User: The target is a YokE-like PH domain-containing protein from Bacillaceae: MQINKHIMDQINNNLDNNEEVLLSIPGKTAPTNPMLKFLPEISWLTKENMPILFVLTNHRILVYKSFVHQSITLVYSFNLSEISSFKDISGPLNGGIHFKLNDDRTFKFIFKKHRINEIIAYLQNEGL

The starting binder is a nanobody, numbered sequentially along its chain: EVQLVESGGGLVQAGGSLRLSCVASGIIDEYYPMAWYRQPPGNERDWVATIRRSFKLYADSVKGRFTVSRDNAKNTLYLQMNSLEPEDTATYYCWDEESDIWGQGTLVTVSS

Computed backbone of the complex, before any changes:
Amino acid sequence: MQINKHIMDQINNNLDNNEEVLLSIPGKTAPTNPMLKFLPEISWLTKENMPILFVLTNHRILVYKSFVHQSITLVYSFNLSEISSFKDISGPLNGGIHFKLNDDRTFKFIFKKHRINEIIAYLQNEGL
Amino acid sequence: EVQLVESGGGLVQAGGSLRLSCVASGIIDEYYPMAWYRQPPGNERDWVATIRRSFKLYADSVKGRFTVSRDNAKNTLYLQMNSLEPEDTATYYCWDEESDIWGQGTLVTVSS
Repeated sequence: MQINKHIMDQINNNLDNNEEVLLSIPGKTAPTNPMLKFLPEISWLTKENMPILFVLTNHRILVYKSFVHQSITLVYSFNLSEISSFKDISGPLNGGIHFKLNDDRTFKFIFKKHRINEIIAYLQNEGL
Repeated sequence: EVQLVESGGGLVQAGGSLRLSCVASGIIDEYYPMAWYRQPPGNERDWVATIRRSFKLYADSVKGRFTVSRDNAKNTLYLQMNSLEPEDTATYYCWDEESDIWGQGTLVTVSS
């Protein structure tokens, strides 16, 4: 997915007044072993190879469904304070992150390998 | 279409400093990140630093020694590299997220 001004404007419309986008990275979902207490739309994030836009702000992570040709739909967001742990699950060809939230929900996201270390560096700077 | 040209690489002794420049030929929107990467000889390309507007982020290996900055009037991204070490030897690449374009790279060699 191409991240252009139109996409960034859609993201900015969902932000709080003190909130700004730090990183916005195209990616995809990977299967998790969920203890499903999810709304149906959140269960979409546990499926394999679903295209997403992963948006990191100074307050939270927003995960958008990514459609072809400049369409995104917010699926879920969680505050950085809700993250109990994360793990680098990168392989030889792709970068990956496994999040565990305070309520034991888990999400896995896969990115181009050259983008993973930016995400990890920021989360570590935030004490995670 | 944006083109990126890095310059400022060269041979420097350990403890020295260099400033790399990356000049863009098109209009760069500071709203999108730009980044520096480096490829040490025989190794994969590694992330070094990212800048987006006032947000700056560094790899642990360069934190405190390198500073990324941007001059929007000159369409130029900079990397100030201080306290250079032999492990900083690499070809340094500039990357623009908006266009997904890489420069050709500039070689930095740090001798002990």

Where does it sit?

Expert: All structures and binding effects here are computed, not measured. The site spans the target's N-terminal segment and helix (Gln2 to Asn12), a stretch running into a strand (Val21 to Ser24), and the C-terminal helix region (Lys112 to Asn125). Each step changes the template, meaning the best binder so far.

User: In CDR1, Tyr31 packs against target Met8 and hydrogen-bonds to Asn12. Would Tyr31Asp beat the starting design?

Expert: Most likely, yes, and it becomes the template. Asp31 trades those contacts for a salt bridge to target Lys5, which probably explains the predicted gain.

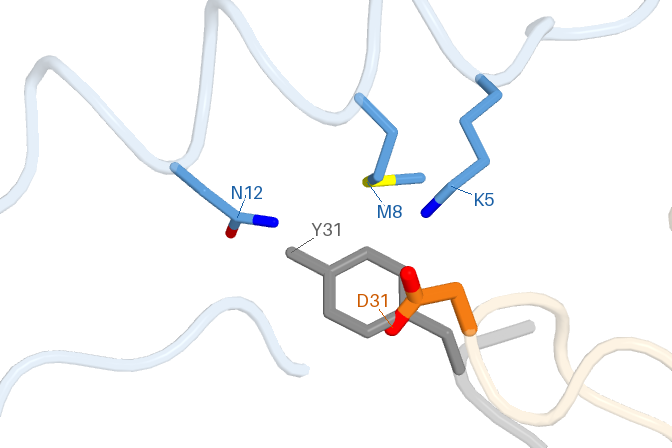
Tyr31Asp near target Lys5, Met8 and Asn12, with the old side chain gray, the new one orange and target residues blue. Dashes in these pictures mark polar contacts in a single prediction; some don't hold up in repeat predictions, and the text doesn't count them.

User: Tyr32 hydrogen-bonds to the target's backbone at Ile3 to Lys5, Thr50 to Glu118, and Glu97 pairs with Arg115. Is binding better after Tyr32Met+Thr50Arg+Glu97Gln, or not?

Expert: Not. It's predicted to be far worse, with no reliable placement on the target. Losing those polar interactions together may be responsible.

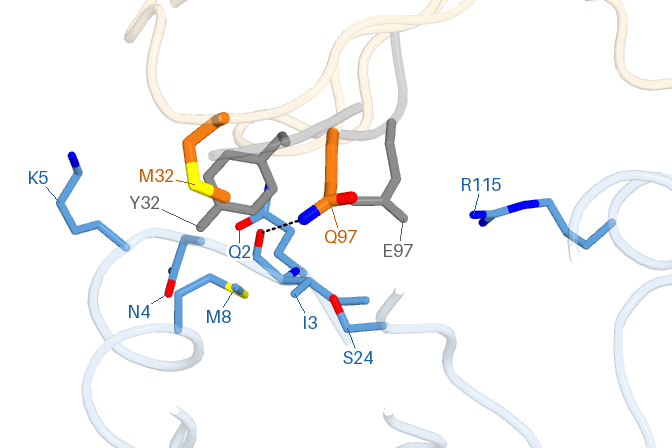
Tyr32Met and Glu97Gln near target Ile3, Asn4, Lys5 and Arg115.

User: Glu98, in CDR3, only grazes target Gln2. Does Glu98Gln give better affinity?

Expert: No, about equal predicted affinity, so the template stays. Gln98 makes a backbone hydrogen bond with Gln2, apparently worth little.

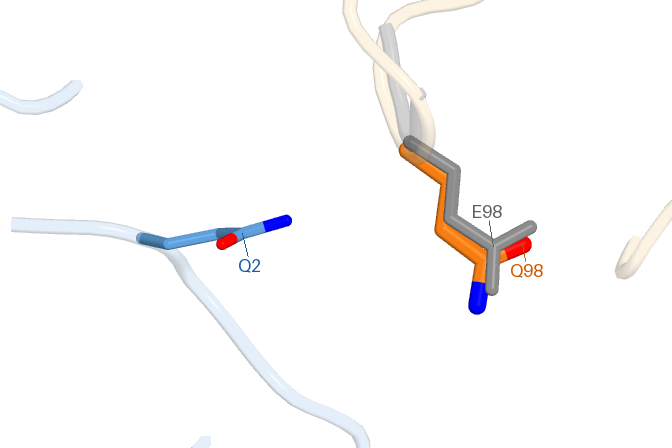
Glu98Gln beside target Gln2.

User: Asp31 pairs with target Lys5, while Glu30 and Pro33 have no lasting contact. Does Glu30Asp+Asp31Phe+Pro33Ser lose affinity?

Expert: No, it gains predicted affinity and becomes the template. Phe31 packs against target Lys5 and Met8, though Tyr32 loses its bond to Asn4. Asp30 and Ser33 stay off the target but might reshape the loop; no single change can take the credit.

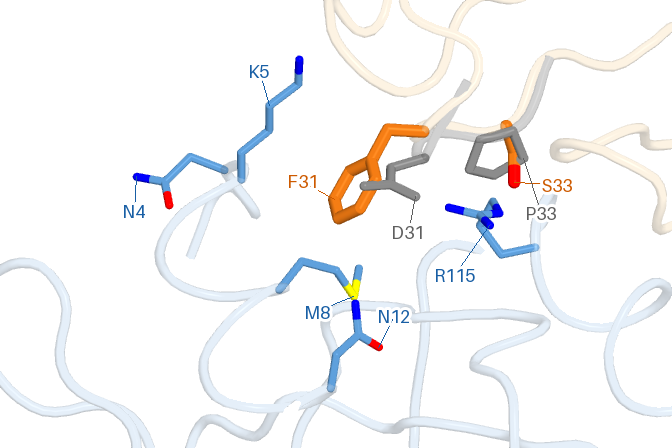
Asp31Phe and Pro33Ser near target Lys5, Met8 and Asn12.

User: Tyr32 holds target Ile3, Leu57 rests on Glu118, Ala121 and Tyr122, and Trp95 on His114 and Arg115. Would Tyr32Ser+Leu57His+Trp95Gln beat the template?

Expert: Probably not; it would fall far short, with no dependable docking. Smaller or more polar side chains plausibly strip away too much packing.

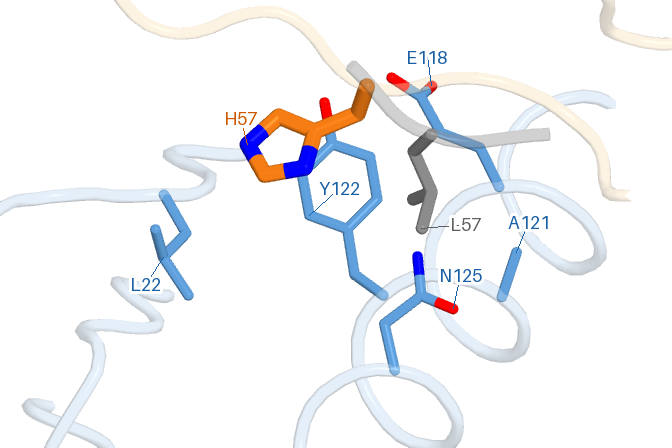
Leu57His near target Glu118, Ala121 and Tyr122.

User: Phe31 lies against target Lys5 and Met8, and Glu98 now has a backbone hydrogen bond with Gln2. Is binding better after Phe31Asp+Glu98Gln, or not?

Expert: Better, yes, as modelled, and this becomes the template. Asp31 pairs with target Lys5 and packs on Met8, despite the like charge of Asp9 nearby. Binder Tyr32 and Arg52 add packing on Met8 and Val21, respectively, while Gln98 just brushes Gln2. Since Glu98Gln alone was neutral earlier, Asp31 is the likelier contributor.

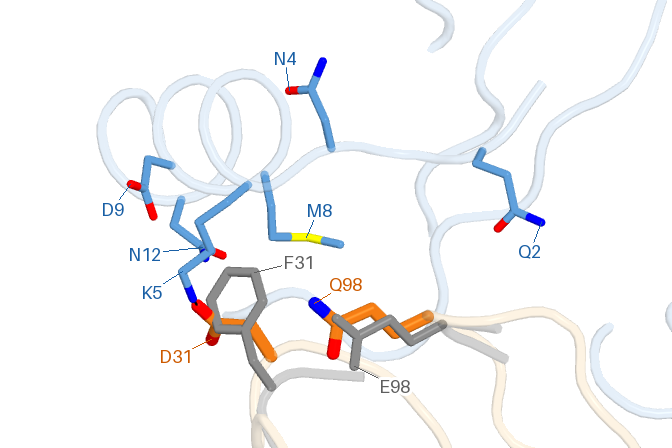
Phe31Asp and Glu98Gln near target Gln2, Lys5, Met8 and Asp9.

User: Arg52, in CDR2, packs against target Val21 and hydrogen-bonds to its backbone. Does Arg52Gly give better affinity?

Expert: No, far poorer predicted affinity, and no trustworthy pose. Glycine has no side chain to reach Val21, which likely removes an anchor.

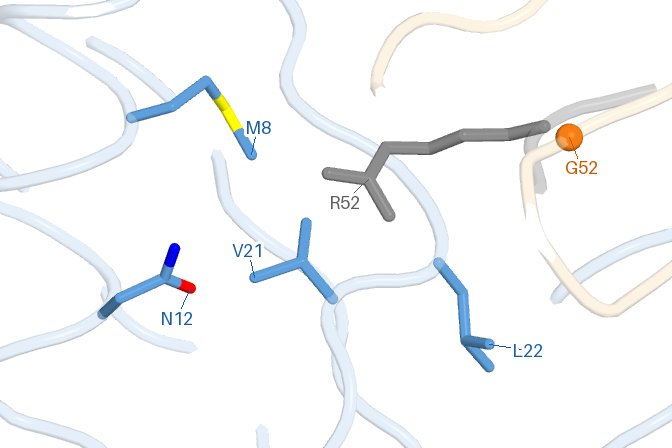
Arg52Gly near target Val21 and Leu22.

User: Tyr32 bonds to the backbone of target Ile3 and Lys5 and packs on Met8; Arg53 grazes Asn12. Does Tyr32Arg+Arg53Gln lose affinity?

Expert: Yes, much predicted affinity is lost. Neither new residue keeps a steady contact, and binder Asp29 and Asp31 lose their salt bridges to target Lys5. The tyrosine may be what seats CDR1.

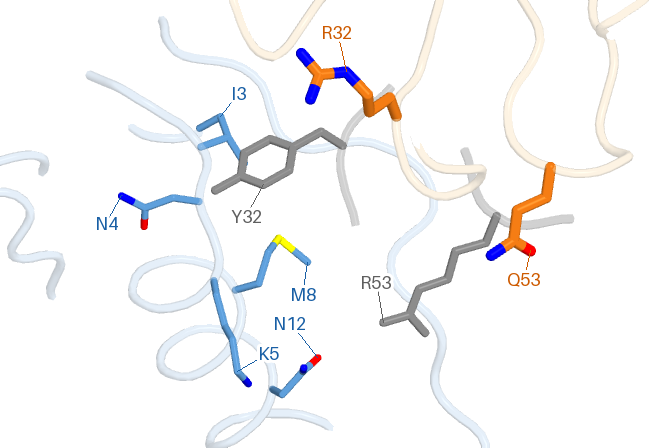
Tyr32Arg and Arg53Gln near target Ile3, Lys5, Met8 and Asn12.

User: Asp31 engages target Lys5 and Met8, Phe55 packs on Leu22, Leu23 and Tyr122, and Ser99 skims Gln2. Would Asp31Pro+Phe55Tyr+Ser99Glu beat the template?

Expert: Probably not; it would fall far short. Tyr55 hydrogen-bonds to target Asn125 but leaves Leu23, and Glu99 stays marginal. Pro31 makes no lasting contact and binder Asp29 releases Lys5, suggesting a loosened CDR1.

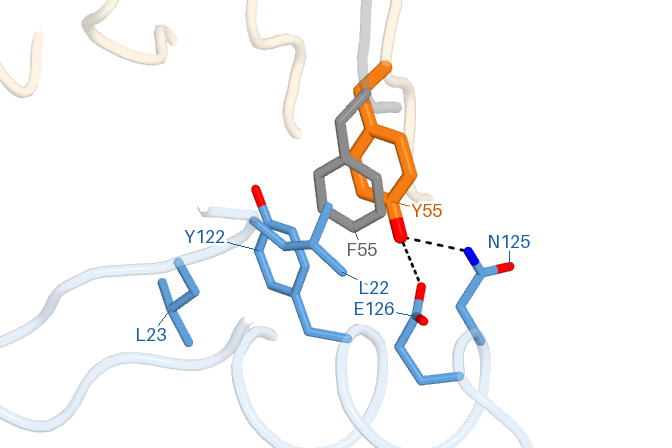
Phe55Tyr near target Leu22, Leu23, Tyr122 and Asn125.

User: Tyr58, in CDR2, hardly reaches target Ala121. Is binding better after Tyr58Phe, or not?

Expert: Not better; it's predicted to be unchanged, and the template stays. Phe58 is equally peripheral, so the hydroxyl seems dispensable.

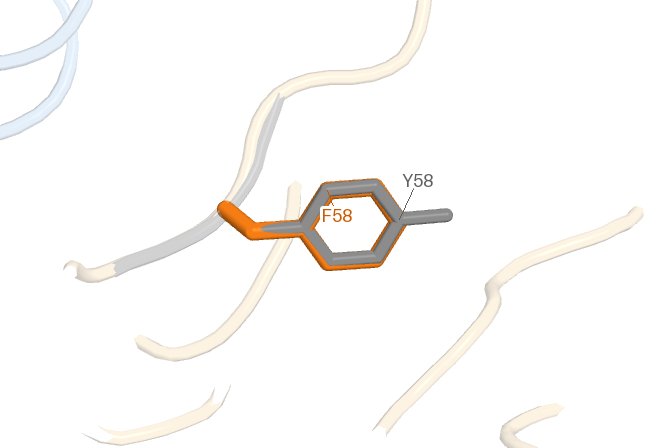
Tyr58Phe, with no target residue close enough to draw.

User: Phe55 covers target Leu22, Leu23 and Tyr122, and Leu57 covers Glu118, Ala121 and Tyr122. Does Phe55Tyr+Leu57Met give better affinity?

Expert: No, poorer predicted affinity. Tyr55 gives up target Leu23, while Met57 picks it up but leaves Ala121. The original pair probably fits this largely nonpolar patch more snugly.

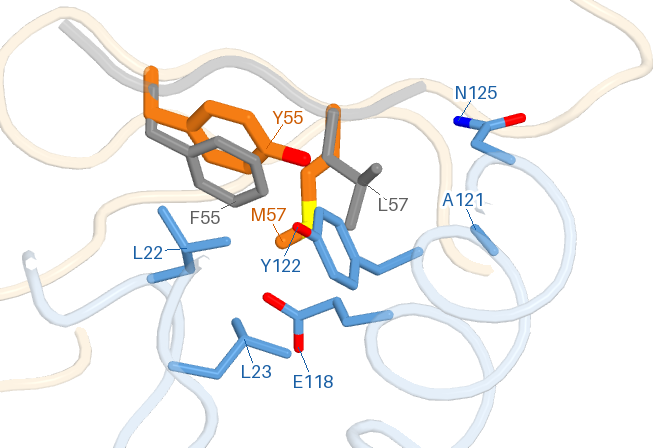
Phe55Tyr and Leu57Met near target Leu22, Leu23, Ala121 and Tyr122.

User: Thr50 packs and hydrogen-bonds with target Glu118, beside Leu57 on the same helix. Does Thr50Met+Leu57Met lose affinity?

Expert: Yes, predicted affinity is lost. Met57 keeps leucine's contacts and adds target Leu23, but Met50 only brushes Leu22, Leu23 and Glu118. The missing hydroxyl is a plausible cause, though Met57 may share the blame.

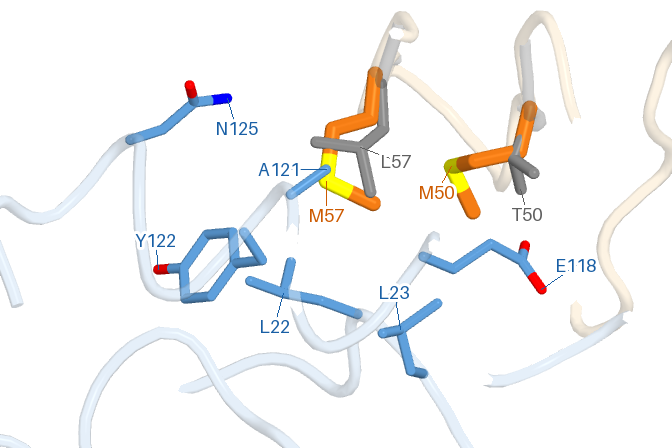
Thr50Met and Leu57Met near target Leu23, Glu118 and Tyr122.

User: Arg52 holds target Val21. Would Arg52Tyr beat the template?

Expert: Probably not; it would fall far short, without a convincing pose. Bulk apparently cannot replace arginine's flexible reach and hydrogen-bonding tip.

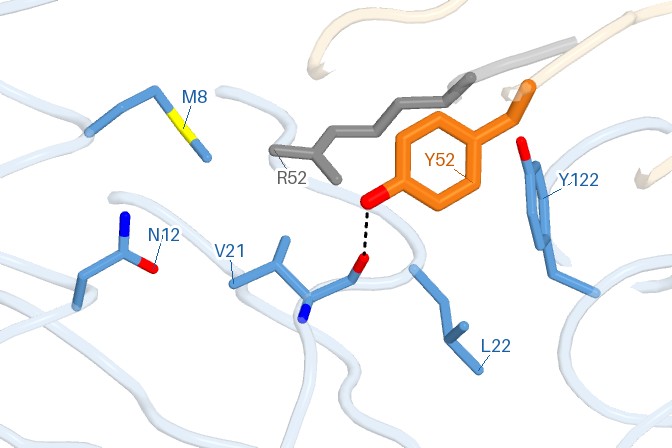
Arg52Tyr near target Val21, Leu22 and Tyr122.

User: Tyr32 touches target Ile3, Lys5 and Met8, and Phe55 the patch around Leu23. Is binding better after Tyr32His+Phe55Tyr, or not?

Expert: Not. It's modelled as far worse. His32 holds only target Ile3, and binder Asp29 and Asp31 let go of Lys5. Tyr55 again swaps Leu23 for Asn125. Histidine may be too small to brace CDR1, but its effect isn't isolated.

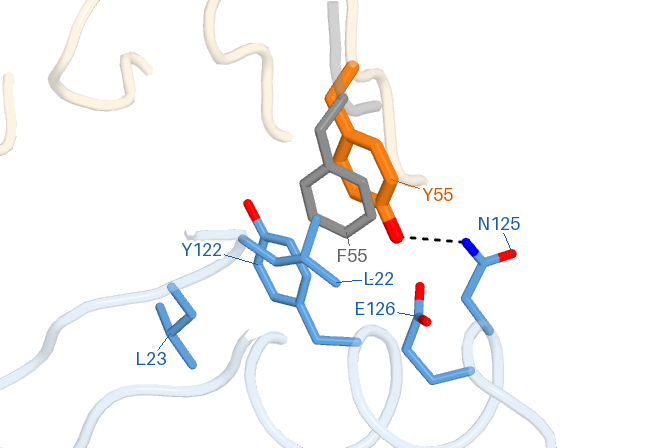
Phe55Tyr near target Leu22, Leu23, Tyr122 and Asn125.

User: Asp31 pairs with target Lys5, Phe55 sits on Leu22, Leu23 and Tyr122, and Ser99 grazes Gln2. Does Asp31Thr+Phe55Tyr+Ser99Thr give better affinity?

Expert: No, far poorer predicted affinity. Thr31 has no steady contact, and binder Asp29 and Tyr32 lose target Lys5. Tyr55 keeps Tyr122 and bonds to Asn125 but abandons both leucines, while Thr99 remains peripheral. Both patches probably suffer.

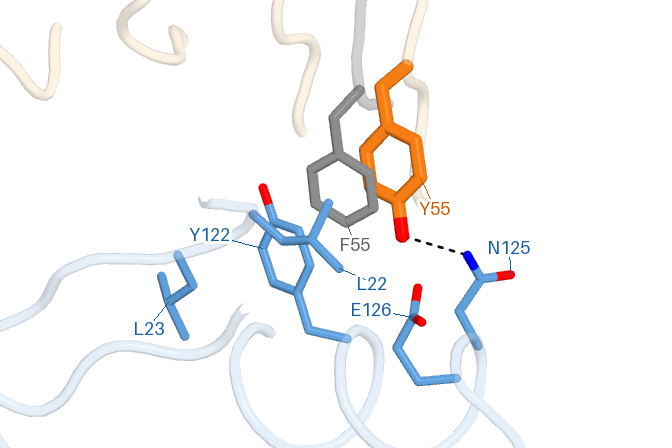
Phe55Tyr near target Leu22, Leu23, Tyr122 and Asn125.

User: Glu97 forms a salt bridge with target Arg115, while Arg53 skims Asn12 and Gln98 skims Gln2. Does Arg53Asp+Glu97Thr+Gln98Lys lose affinity?

Expert: Yes, much predicted affinity is lost. Asp53 and Thr97 make no lasting contact, and Lys98 only brushes target Gln2 and Ile3. The salt bridges to Arg115 and Lys5 disappear, apparently outweighing new hydrogen bonds from the binder's framework.

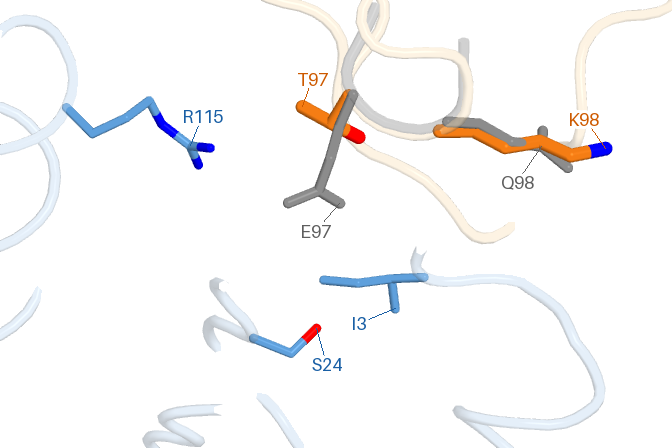
Glu97Thr and Gln98Lys near target Ile3, Ser24 and Arg115.

User: Given Arg52's contact with the backbone of target Val21, would Arg52Ile beat the template?

Expert: Probably not; it would fall far short. Ile52 packs on target Leu22 instead, and new salt bridges elsewhere don't compensate. As with glycine and tyrosine, losing arginine's hold on Val21 is the likely cost.

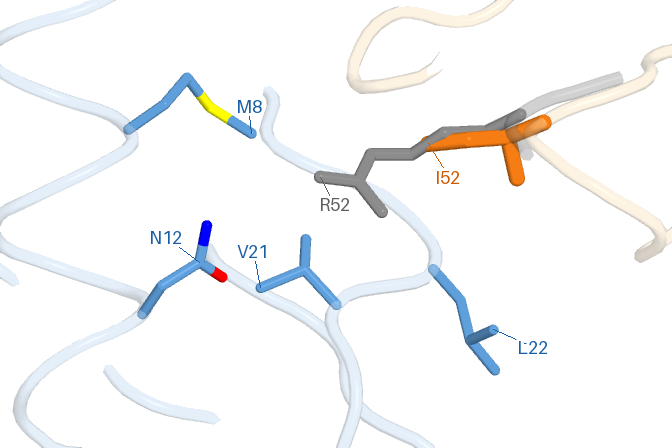
Arg52Ile near target Val21 and Leu22.

User: Phe55 spans target Leu22, Leu23 and Tyr122, and Ser99 just reaches Gln2. Is binding better after Phe55Leu+Ser99Asp, or not?

Expert: Not. It's expected to be far worse. Leu55 keeps target Leu22 and Tyr122 but misses Leu23, and Asp99 makes no steady contact. Leucine may underfill the patch, though these small contact shifts don't fully explain so large a drop.

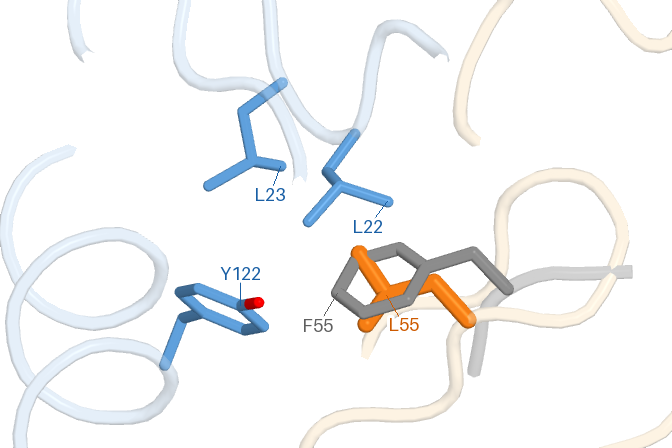
Phe55Leu near target Leu22, Leu23 and Tyr122.

User: Arg53 makes only slight contact with target Asn12. Does Arg53Lys give better affinity?

Expert: No, about equal predicted affinity, so the template stays. Lys53 keeps the charge and has no lasting contact, suggesting that the touch on Asn12 matters little.

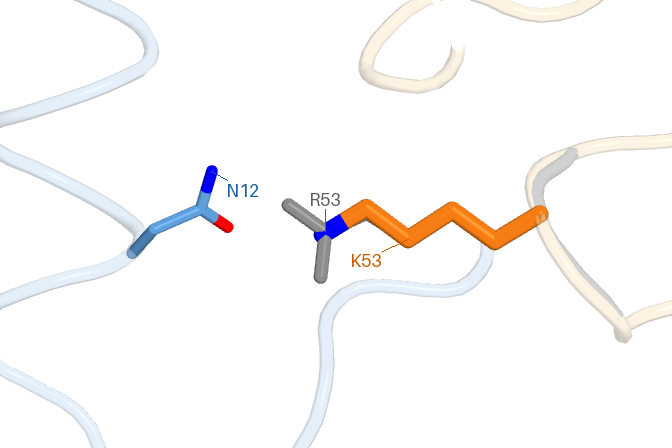
Arg53Lys near target Asn12.

User: Which design comes out best?

Expert: The template from the sixth step, carrying Glu30Asp+Tyr31Asp+Pro33Ser+Glu98Gln. It has a confidently modelled interface and is predicted to bind far better than the start: EVQLVESGGGLVQAGGSLRLSCVASGIIDDDYSMAWYRQPPGNERDWVATIRRSFKLYADSVKGRFTVSRDNAKNTLYLQMNSLEPEDTATYYCWDEQSDIWGQGTLVTVSS

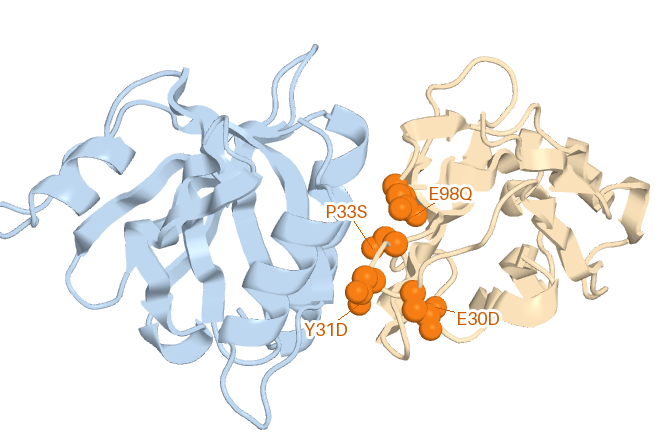
The final complex, with the target pale blue, the binder pale orange and side chains that differ from the start as orange spheres.

User: What does this target want from a binder?

Expert: At the target's N-terminal end, the predictions favor binder Asp29 and Asp31 facing Lys5, with Tyr32 bonding to the backbone and packing on Met8. Phenylalanine is also workable at binder position 31.

In CDR2, they favor Arg52 reaching the backbone of target Val21, Thr50's hydroxyl meeting Glu118, and nonpolar Phe55 and Leu57 covering the patch from Leu22 and Leu23 to Ala121 and Tyr122. Arg52 has the clearest support, since each replacement was made alone and fared far worse.

Around the target's C-terminal helix, the model places the binder's aromatic Tyr37, Trp47, Trp95 and Trp102, with Glu97 and Asp100 pairing with target Arg115 and Lys112, and binder Lys63 bonding to Asn125. Most of these were never varied.

Conservative swaps at binder positions 53, 58 and 98 look neutral. The predictions argue against replacing Arg52 and, on evidence from combined changes only, against replacing Tyr32, Thr50, Phe55, Leu57, Trp95 or Glu97, or putting proline or threonine at position 31.